A nanobody against a heavy-metal-associated domain

Our starting design is a nanobody modelled against helices and loops of a heavy-metal-associated domain-containing protein from a Candidatus Fermentithermobacillaceae bacterium. The effects we will discuss come from a structural model, as do the structures, and are plausible but untested predictions.

The target: MKAQTYMLQDLNCPNCAAKLQKAVAGLPGVSEARVSFGTGALNVQFDEAVLDEQKIKDTVRKFNLEILTVLPGRAK

The starting nanobody: QVKLEESGGGLVQAGRSLRLSCAASEHLDSGDLIGWFRQAPGKERESVAVILTFIDMISYADSVKGRFTISRDNAKKTLYLQMNSLKPEDTAVYYCAAEDFSDDSGRSWGQGTQVTVSS

A model of the two together, with the target as the first chain:
């Protein structure tokens, strides 16, 4: 399991934040996804053997959002 | 809300193919996530293949990538899973699922269809 935090640009819509959270949580290999609308942070816990991190980034970009930086996420 | 019914499971030899079908009571494109999940004996249910309809994106678990293909026929309200090159580790109950992200009612599941792959 790997934990990553993706700091997002232009997350201006609470509805979009909720949809993004559920979309990432629905990807095969994701065990947890949380979007913090106020900070623009996407926190993901995923299995690297099942899911390539690029798929998470691709999903974010499909929402027309940019990833400003990637930080280590909180471990469980 | 939406009712889902899987079919097409059975007992097959390794290396063979099966196609699973999931009939829906409503149009599949009204759901934001539609997909196939499976649960092997003694294991937790896992995502196999999903379509995120509103961004037209398909994602597969690495273990089935290149062997399984998810597809849908919106006119027939049917979701499919074409399973090629089946392996004994694919043995599981397969469930289809649908979820509307704007609705807090949660994910709808079918009853499941058993797939057993013998060596």
């Amino acid at each position: 399991m790997k934990a990553q935090t993706y700091m997002l640009q232009d997350l201006n819509c609470p509805n979009c934040a909720a949809k993004l959270q559920k979309a990432v949580a629905g990807l095969p290999g994701v065990s947890e996804a949380r979007v913090s609308f106020g900070t623009g942070a996407l926190n993901v816990q995923f299995d690297e053997a099942v899911l390539d991190e690029q798929k998470i980034k691709d999903t974010v970009r499909k929402f027309n959002l940019e990833i400003l930086t990637v930080l280590p996420g909180r471990a469980k | 809300q939406v009712k889902l019914e899987e079919s097409g499971g059975g007992l097959v030899q390794a290396g063979r193919s099966l196609r699973l079908s999931c009939a829906a009571s409503e149009h599949l494109d009204s759901g934001d996530l539609i997909g196939w999940f499976r649960q092997a004996p003694g294991k937790e249910r896992e995502s196999v293949a999903v379509i995120l309809t509103f961004i037209d994106m398909i994602s597969y678990a690495d273990s089935v990538k290149g062997r399984f293909t998810i597809s849908r026929d919106n006119a027939k309200k049917t979701l499919y899973l074409q399973m090629n090159s089946l392996k004994p580790e694919d043995t599981a109950v397969y469930y289809c699922a649908a979820e509307d992200f704007s609705d807090d009612s949660g994910r709808s599941w079918g009853q499941g269809t058993q797939v057993t792959v013998s060596s």

Numbering runs sequentially along each chain, without an antibody scheme. The binder's CDR2 lies across the target from Lys19 and Ala23 to Pro28 and the helix spanning Lys55 to Phe63. CDR1 and CDR3 meet the stretch from Lys19 to Gly26, and framework residues Ser47 and Asp62 reach the target's Pro28 and Val50, respectively.

Each candidate is compared with the template, the best design so far. Mutated residues always belong to the binder, and the residues they touch to the target.

We begin with Leu33 to Phe, Leu52 to Tyr and Phe101 to Tyr. Leu33 rests on Gly26 and Leu52 on Ala23, while Phe101 lies against Lys19, Lys22 and Ala23 and makes a backbone hydrogen bond with Lys22. Predicted binding is far weaker, and the model finds no reliable placement. All the new side chains are larger, so crowding is plausible.

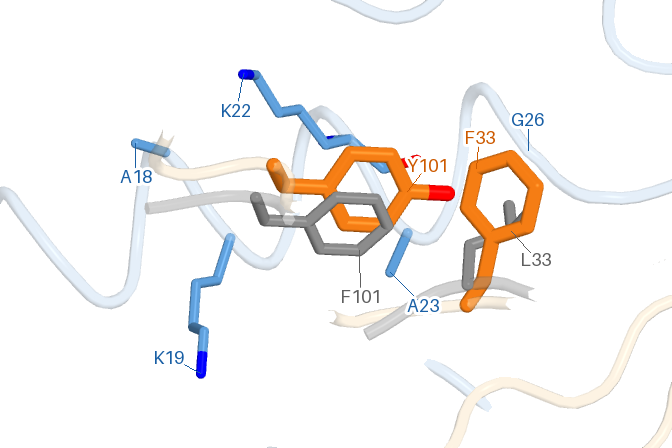
Phe101 to Tyr and Leu33 to Phe on the template's pose near Lys19, Lys22 and Gly26, with old side chains gray, new ones orange and target residues blue. Only one of the repeated predictions is pictured each time, with dashes for its possible hydrogen bonds; the text goes by what most predictions agree on, which may be fewer bonds.

Next come Asp32 to Leu, Leu52 to Tyr and Phe101 to Arg. Asp32 forms a salt bridge with Lys19, Leu52 covers Ala23, and Phe101 adjoins both. This candidate underperforms badly in silico, with no settled pose. Removing an acid and adding a base beside target lysines may cause repulsion.

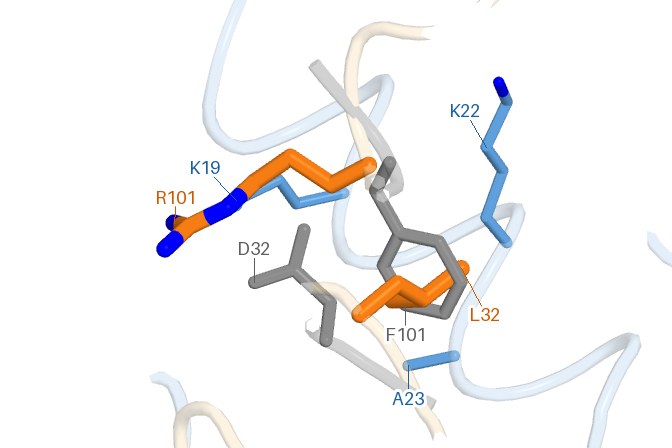
Phe101 to Arg and Asp32 to Leu on the template's pose, by Lys19, Lys22 and Ala23.

Now take Phe54 to Ile, Glu99 to Arg and Ser102 to Asp. Phe54 contacts Lys19 and Phe63, Glu99 grazes Lys22, and Ser102 has no lasting partner. The modelled interaction gets much weaker, and the docking becomes uncertain. Reversing a charge near Lys22 is one possible cause.

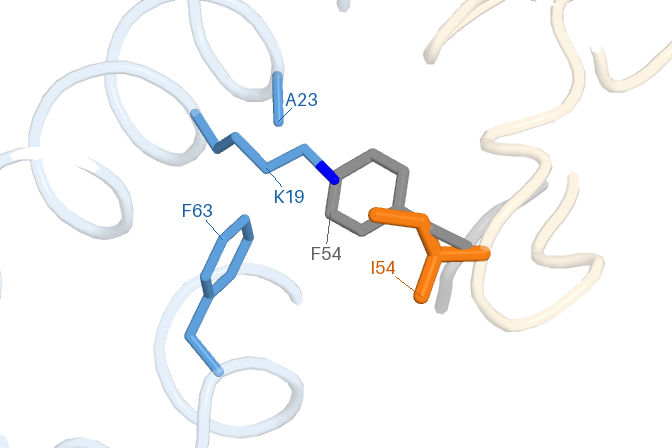
Phe54 to Ile on the template's pose, with Lys19, Ala23 and Phe63.

Another candidate combines Leu33 to Met at Gly26, Phe101 to Ser at Lys19, Lys22 and Ala23, and Arg107 to Ser, where the arginine only brushes Gly26. The combination is computed to be strongly unfavorable and yields no dependable complex. Serine probably leaves bare the surface that the ring covered.

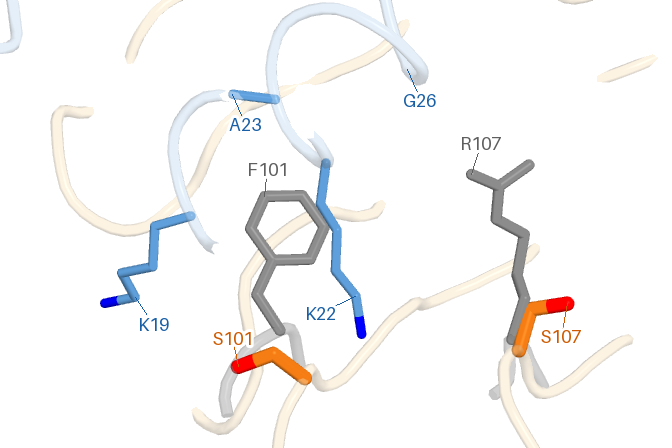
Phe101 to Ser and Arg107 to Ser on the template's pose, near Lys22, Ala23 and Gly26.

Consider Leu33 to Ser, Ile55 to Leu and Phe101 to Met. The original residues meet Gly26, Lys62 and the patch around Lys22, respectively. Predicted binding is much weaker, with no clear pose. Serine gives up nonpolar surface, and flexible methionine may be a poor substitute for a flat ring.

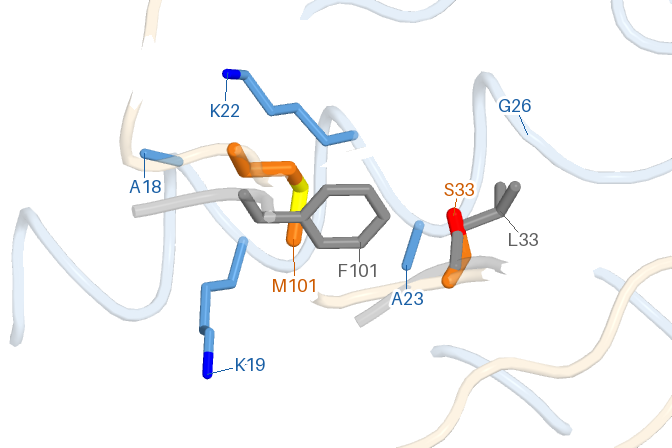
Phe101 to Met and Leu33 to Ser on the template's pose, beside Lys19, Lys22 and Gly26.

We turn to Phe54 to Leu, between Lys19 and Phe63, with Glu99 to Asp at the edge of Lys22 and Asp100 to Ser, which has no regular contact to lose. In silico this underperforms by a wide margin, and its position is unresolved. Altering the acidic start of CDR3 might disturb the loop that presents Phe101.

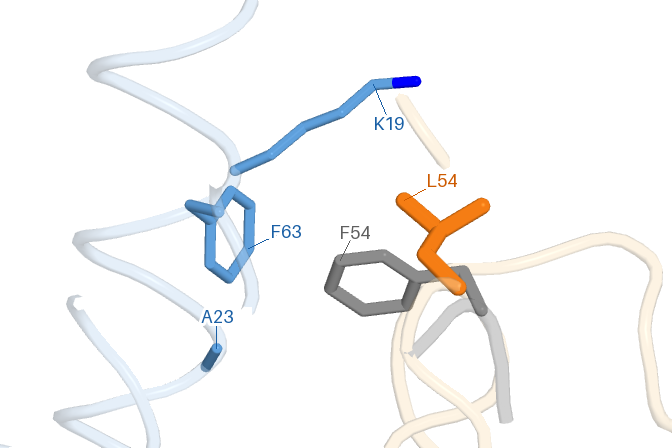
Phe54 to Leu, with Lys19, Ala23 and Phe63.

The following candidate pairs Phe54 to Ile with Ser59 to Val. Phe54 touches Lys19 and Phe63, and Ser59 touches Pro28 and Lys55. The modelled interaction gets stronger, and this becomes the template. Ile54 keeps the ring's partners, while Val59 sits against Leu27 and Pro28, a nonpolar patch that likely suits it better than serine. The binder's Ile55 gains the target's Thr59, and its Met57 gains Asp58 and Lys62. The improvement comes despite losing the Asp32 salt bridge and a backbone hydrogen bond between the binder's Ile58 and the target's Lys55. Since Ile54 also appeared in a much weaker candidate, its own contribution is unclear.

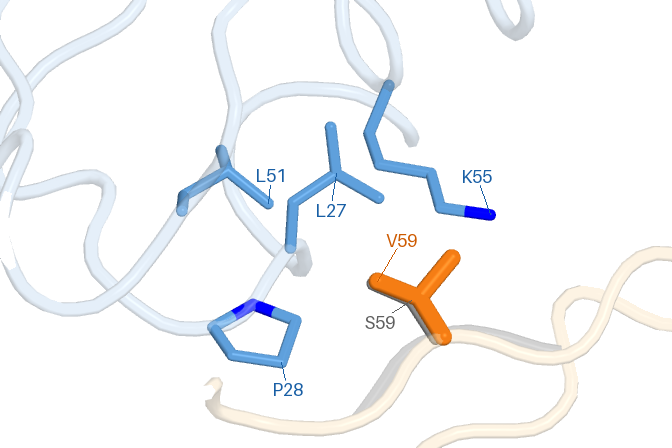
Ser59 to Val among Leu27, Pro28, Leu51 and Lys55.

On this template we try Leu52 to Asn, Ile55 to Leu and Phe101 to Tyr. Leu52 covers Ala23, Ile55 now spans Thr59, Lys62 and Phe63, and Phe101 still lies by Lys22. Predicted binding becomes far weaker, and no trustworthy pose emerges. An amide and a hydroxyl near Ala23 may be costly to bury without hydrogen-bond partners.

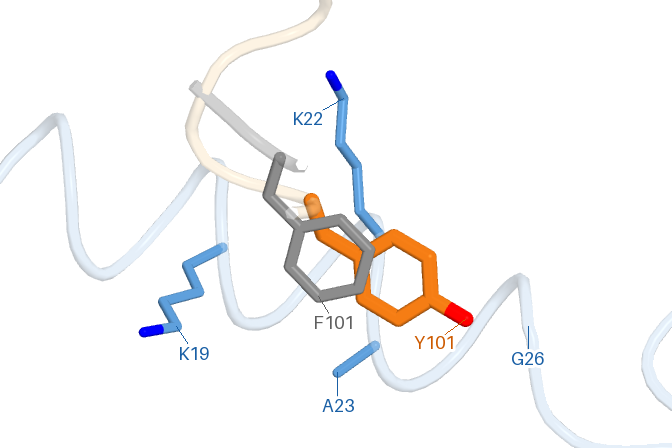
Phe101 to Tyr, with Lys19, Lys22, Ala23 and Gly26.

Then come Phe101 to Trp, against Lys19, Lys22 and Ala23, and Asp104 to Trp, at a position with no steady partner. The pair is computed to be highly unfavorable, leaving the placement in doubt. The larger ring may not fit, or replacing Asp104 may reshape CDR3.

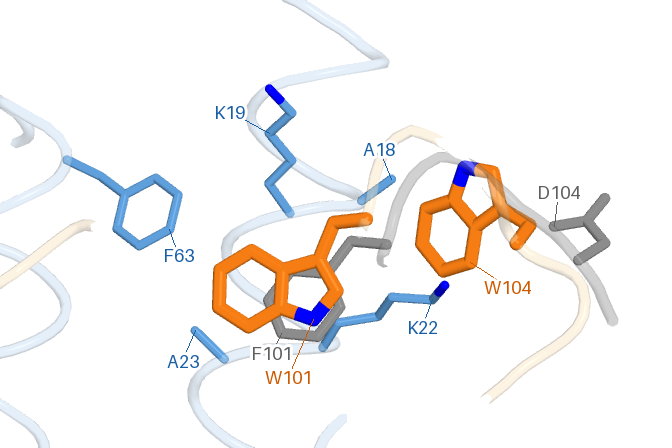
Phe101 to Trp and Asp104 to Trp, with Lys19, Lys22, Ala23 and Phe63.

Now we have Val50 to Arg and Ile55 to Ala. The binder's Val50 skims Gly26 and Pro28, and Ile55 leans on Thr59, Lys62 and Phe63. The modelled interaction gets far weaker, without a well-defined pose. Alanine probably leaves a gap, while arginine brings bulk and charge to an uncharged patch.

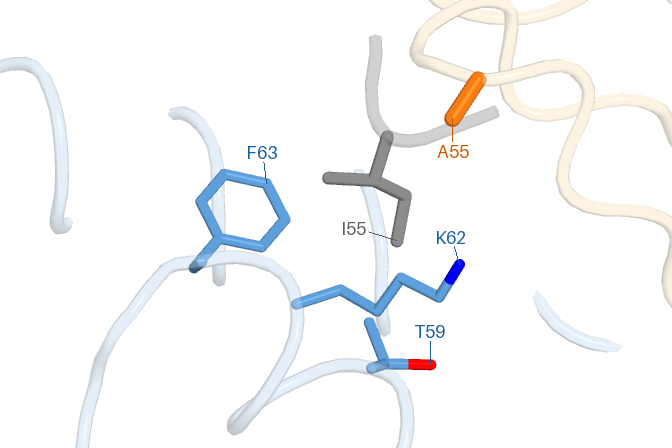
Ile55 to Ala on the template's pose, facing Thr59, Lys62 and Phe63.

Next are Leu33 to Ile, over Gly26, and Ile55 to Val, at Thr59, Lys62 and Phe63. The candidate greatly underperforms in silico. Ile33 still reaches Gly26, and Val55 keeps Lys62 and Phe63 but loses Thr59. Such modest contact changes do not explain so large a drop.

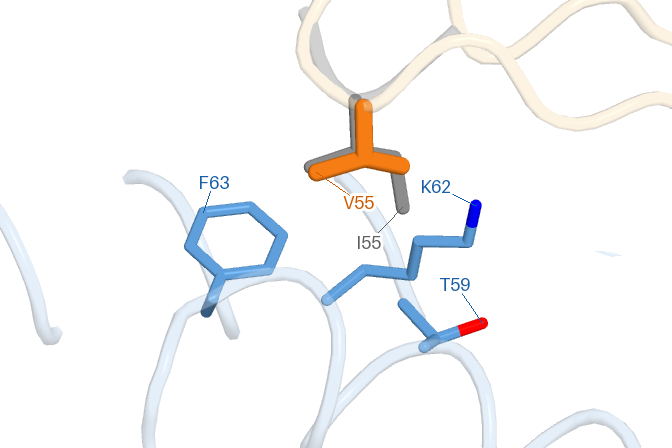
Ile55 to Val beside Thr59, Lys62 and Phe63.

Ile55 to Val appears again, now with Gly31 to Leu and Asp103 to Ser. Ile55 has the same partners as before, Gly31 has no persistent contact, and Asp103 just reaches Lys22. Predicted binding is stronger, and all three mutations enter the template. Val55 again holds Lys62 and Phe63, Leu31 finds no steady partner, and Ser103 remains marginal, so the contacts do not account for the gain. Valine is evidently acceptable in this setting, which casts suspicion on Ile33 in the previous candidate.

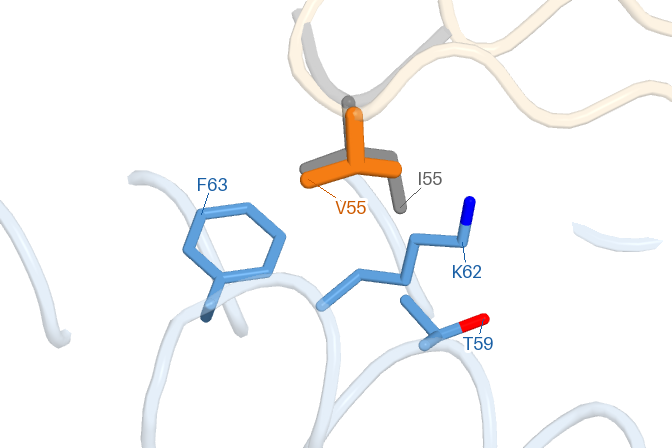
Ile55 to Val, with Thr59, Lys62 and Phe63.

From here we try Val55 to Leu, at Lys62 and Phe63, and Val59 to Ser, at Leu27, Pro28 and Lys55. Together they are computed to be very unfavorable. Leu55 keeps its neighbors and adds a backbone hydrogen bond with Lys62, and the binder's Val50 settles onto Pro28. But Ser59 loses Leu27, the binder's Ile54 leaves Lys19 and Phe63, and its Met57 leaves Asp58. The lost packing apparently outweighs the new bond.

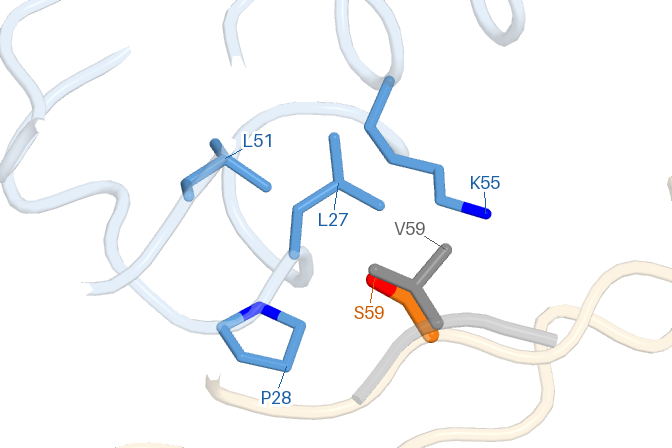
Val59 to Ser, with Leu27, Pro28, Leu51 and Lys55.

Take Val59 to His and Phe101 to Met, replacing the residues on the patches around Pro28 and Lys22, respectively. Predicted binding is far weaker, and the model cannot place the binder with confidence. Histidine may be too large and polar for valine's niche, and methionine again lacks the ring.

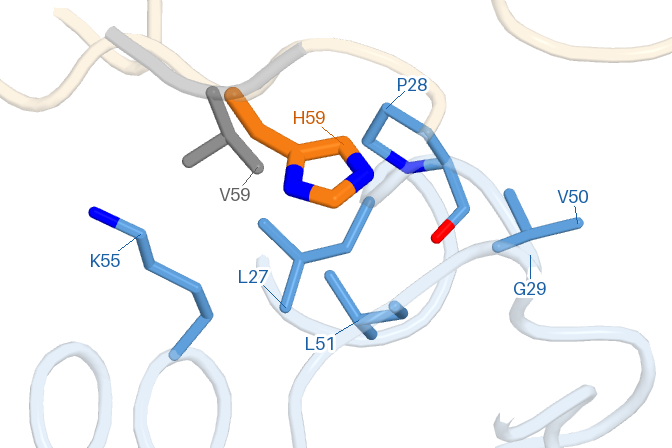
Val59 to His on the template's pose, near Leu27, Pro28 and Lys55.

Another candidate carries Met57 to Phe, Phe101 to Ile and Arg107 to Gln. Met57 lies along Asp58 and Thr59, Phe101 covers Lys19, Lys22 and Ala23, and Arg107 grazes Gly26. It underperforms severely in silico, with no reliable docking. Nonpolar character alone may not suffice at position 101, though a rigid ring at 57 could also interfere.

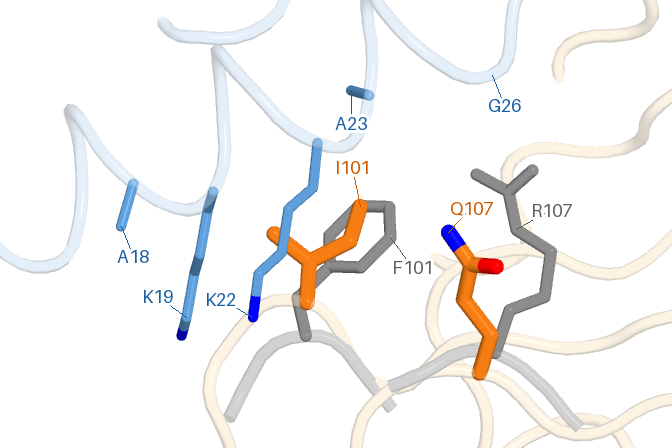
Phe101 to Ile and Arg107 to Gln on the template's pose, near Lys19, Lys22 and Gly26.

We move to Leu33 to Thr, at Gly26, and Met57 to Leu, at Asp58 and Thr59. The modelled interaction gets much weaker and the pose is indeterminate. Like isoleucine, threonine branches close to the backbone, which may suit position 33 poorly.

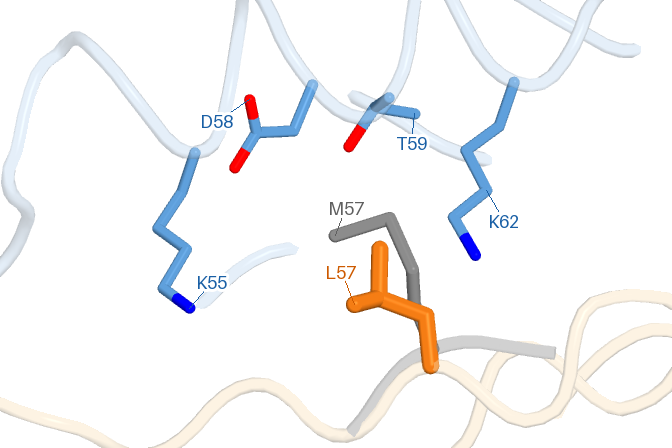
Met57 to Leu on the template's pose, by Lys55, Asp58, Thr59 and Lys62.

Met57 to Leu is also tried with Leu52 to Ile. The methionine touches Asp58 and Thr59, and the leucine touches Ala23. Predicted binding is weaker. Ile52 retains Ala23, while Leu57 keeps Thr59 and trades Asp58 for Lys62. Both remain nonpolar, so the cost probably lies in shape.

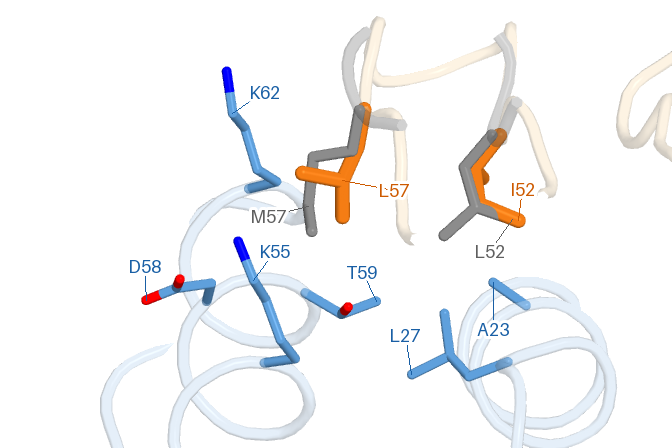
Met57 to Leu and Leu52 to Ile, near Ala23, Asp58, Thr59 and Lys62.

Now consider Leu52 to Thr, Ser103 to Ile and Arg107 to Tyr. Leu52 rests on Ala23, while Ser103 and Arg107 lightly brush Lys22 and Gly26, respectively. This is computed to be strongly unfavorable, and no convincing pose remains. Shorter, more polar threonine may cover Ala23 poorly, although the CDR3 mutations could share the blame.

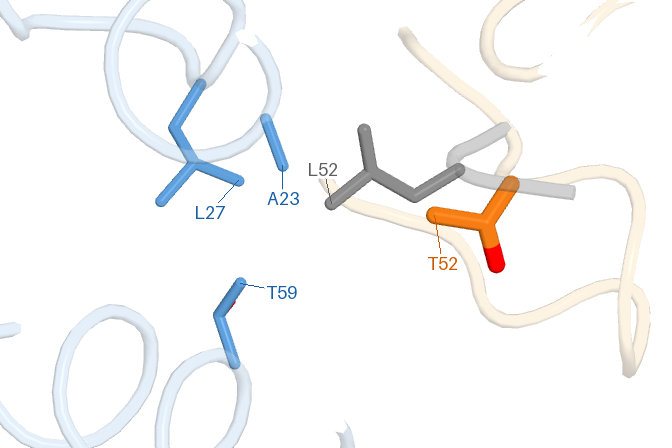
Leu52 to Thr on the template's pose, with Ala23, Leu27 and Thr59.

The best design therefore carries Gly31 to Leu, Phe54 to Ile, Ile55 to Val, Ser59 to Val and Asp103 to Ser. It far outperforms the start in silico, and its interface is confidently modelled.

Its sequence: QVKLEESGGGLVQAGRSLRLSCAASEHLDSLDLIGWFRQAPGKERESVAVILTIVDMIVYADSVKGRFTISRDNAKKTLYLQMNSLKPEDTAVYYCAAEDFSSDSGRSWGQGTQVTVSS

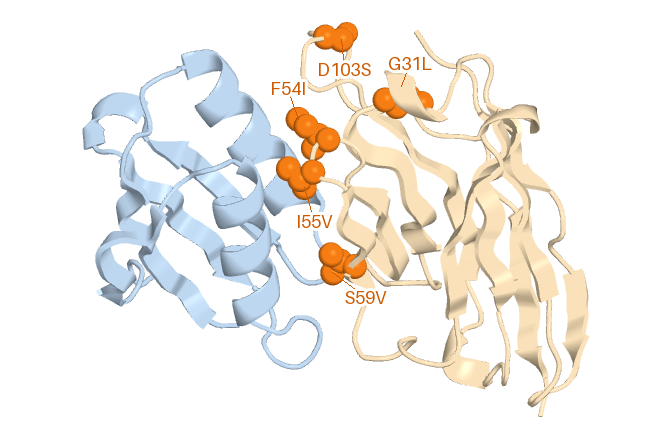
The final complex, with the target pale blue, the binder pale orange and side chains that differ from the start as orange spheres.

What does this target want? The predictions favor closely fitted nonpolar side chains, even beside its lysines, whose hydrocarbon stems offer surface to cover. They favor phenylalanine at binder position 101 against Lys19, Lys22 and Ala23, and leucines at 33 and 52 over Gly26 and Ala23. Every candidate replacing one of these underperforms, though mutations always come in groups, so individual roles are inferred.

Along CDR2, the favored arrangement has Ile54 against Lys19 and Phe63, a compact Val55 against Lys62 and Phe63, flexible Met57 along Asp58 and Thr59, and Val59 against Leu27, Pro28 and Lys55. In the framework, Ser47 stays on Pro28, and Asp62 keeps a backbone-to-backbone hydrogen bond with the target's Val50, although neither is varied.

The predictions argue against polar or oversized residues on these patches, added positive charge near Lys19 and Lys22, and assuming that leucine and isoleucine are interchangeable. They favor preserving the packing over holding on to any one salt bridge or hydrogen bond.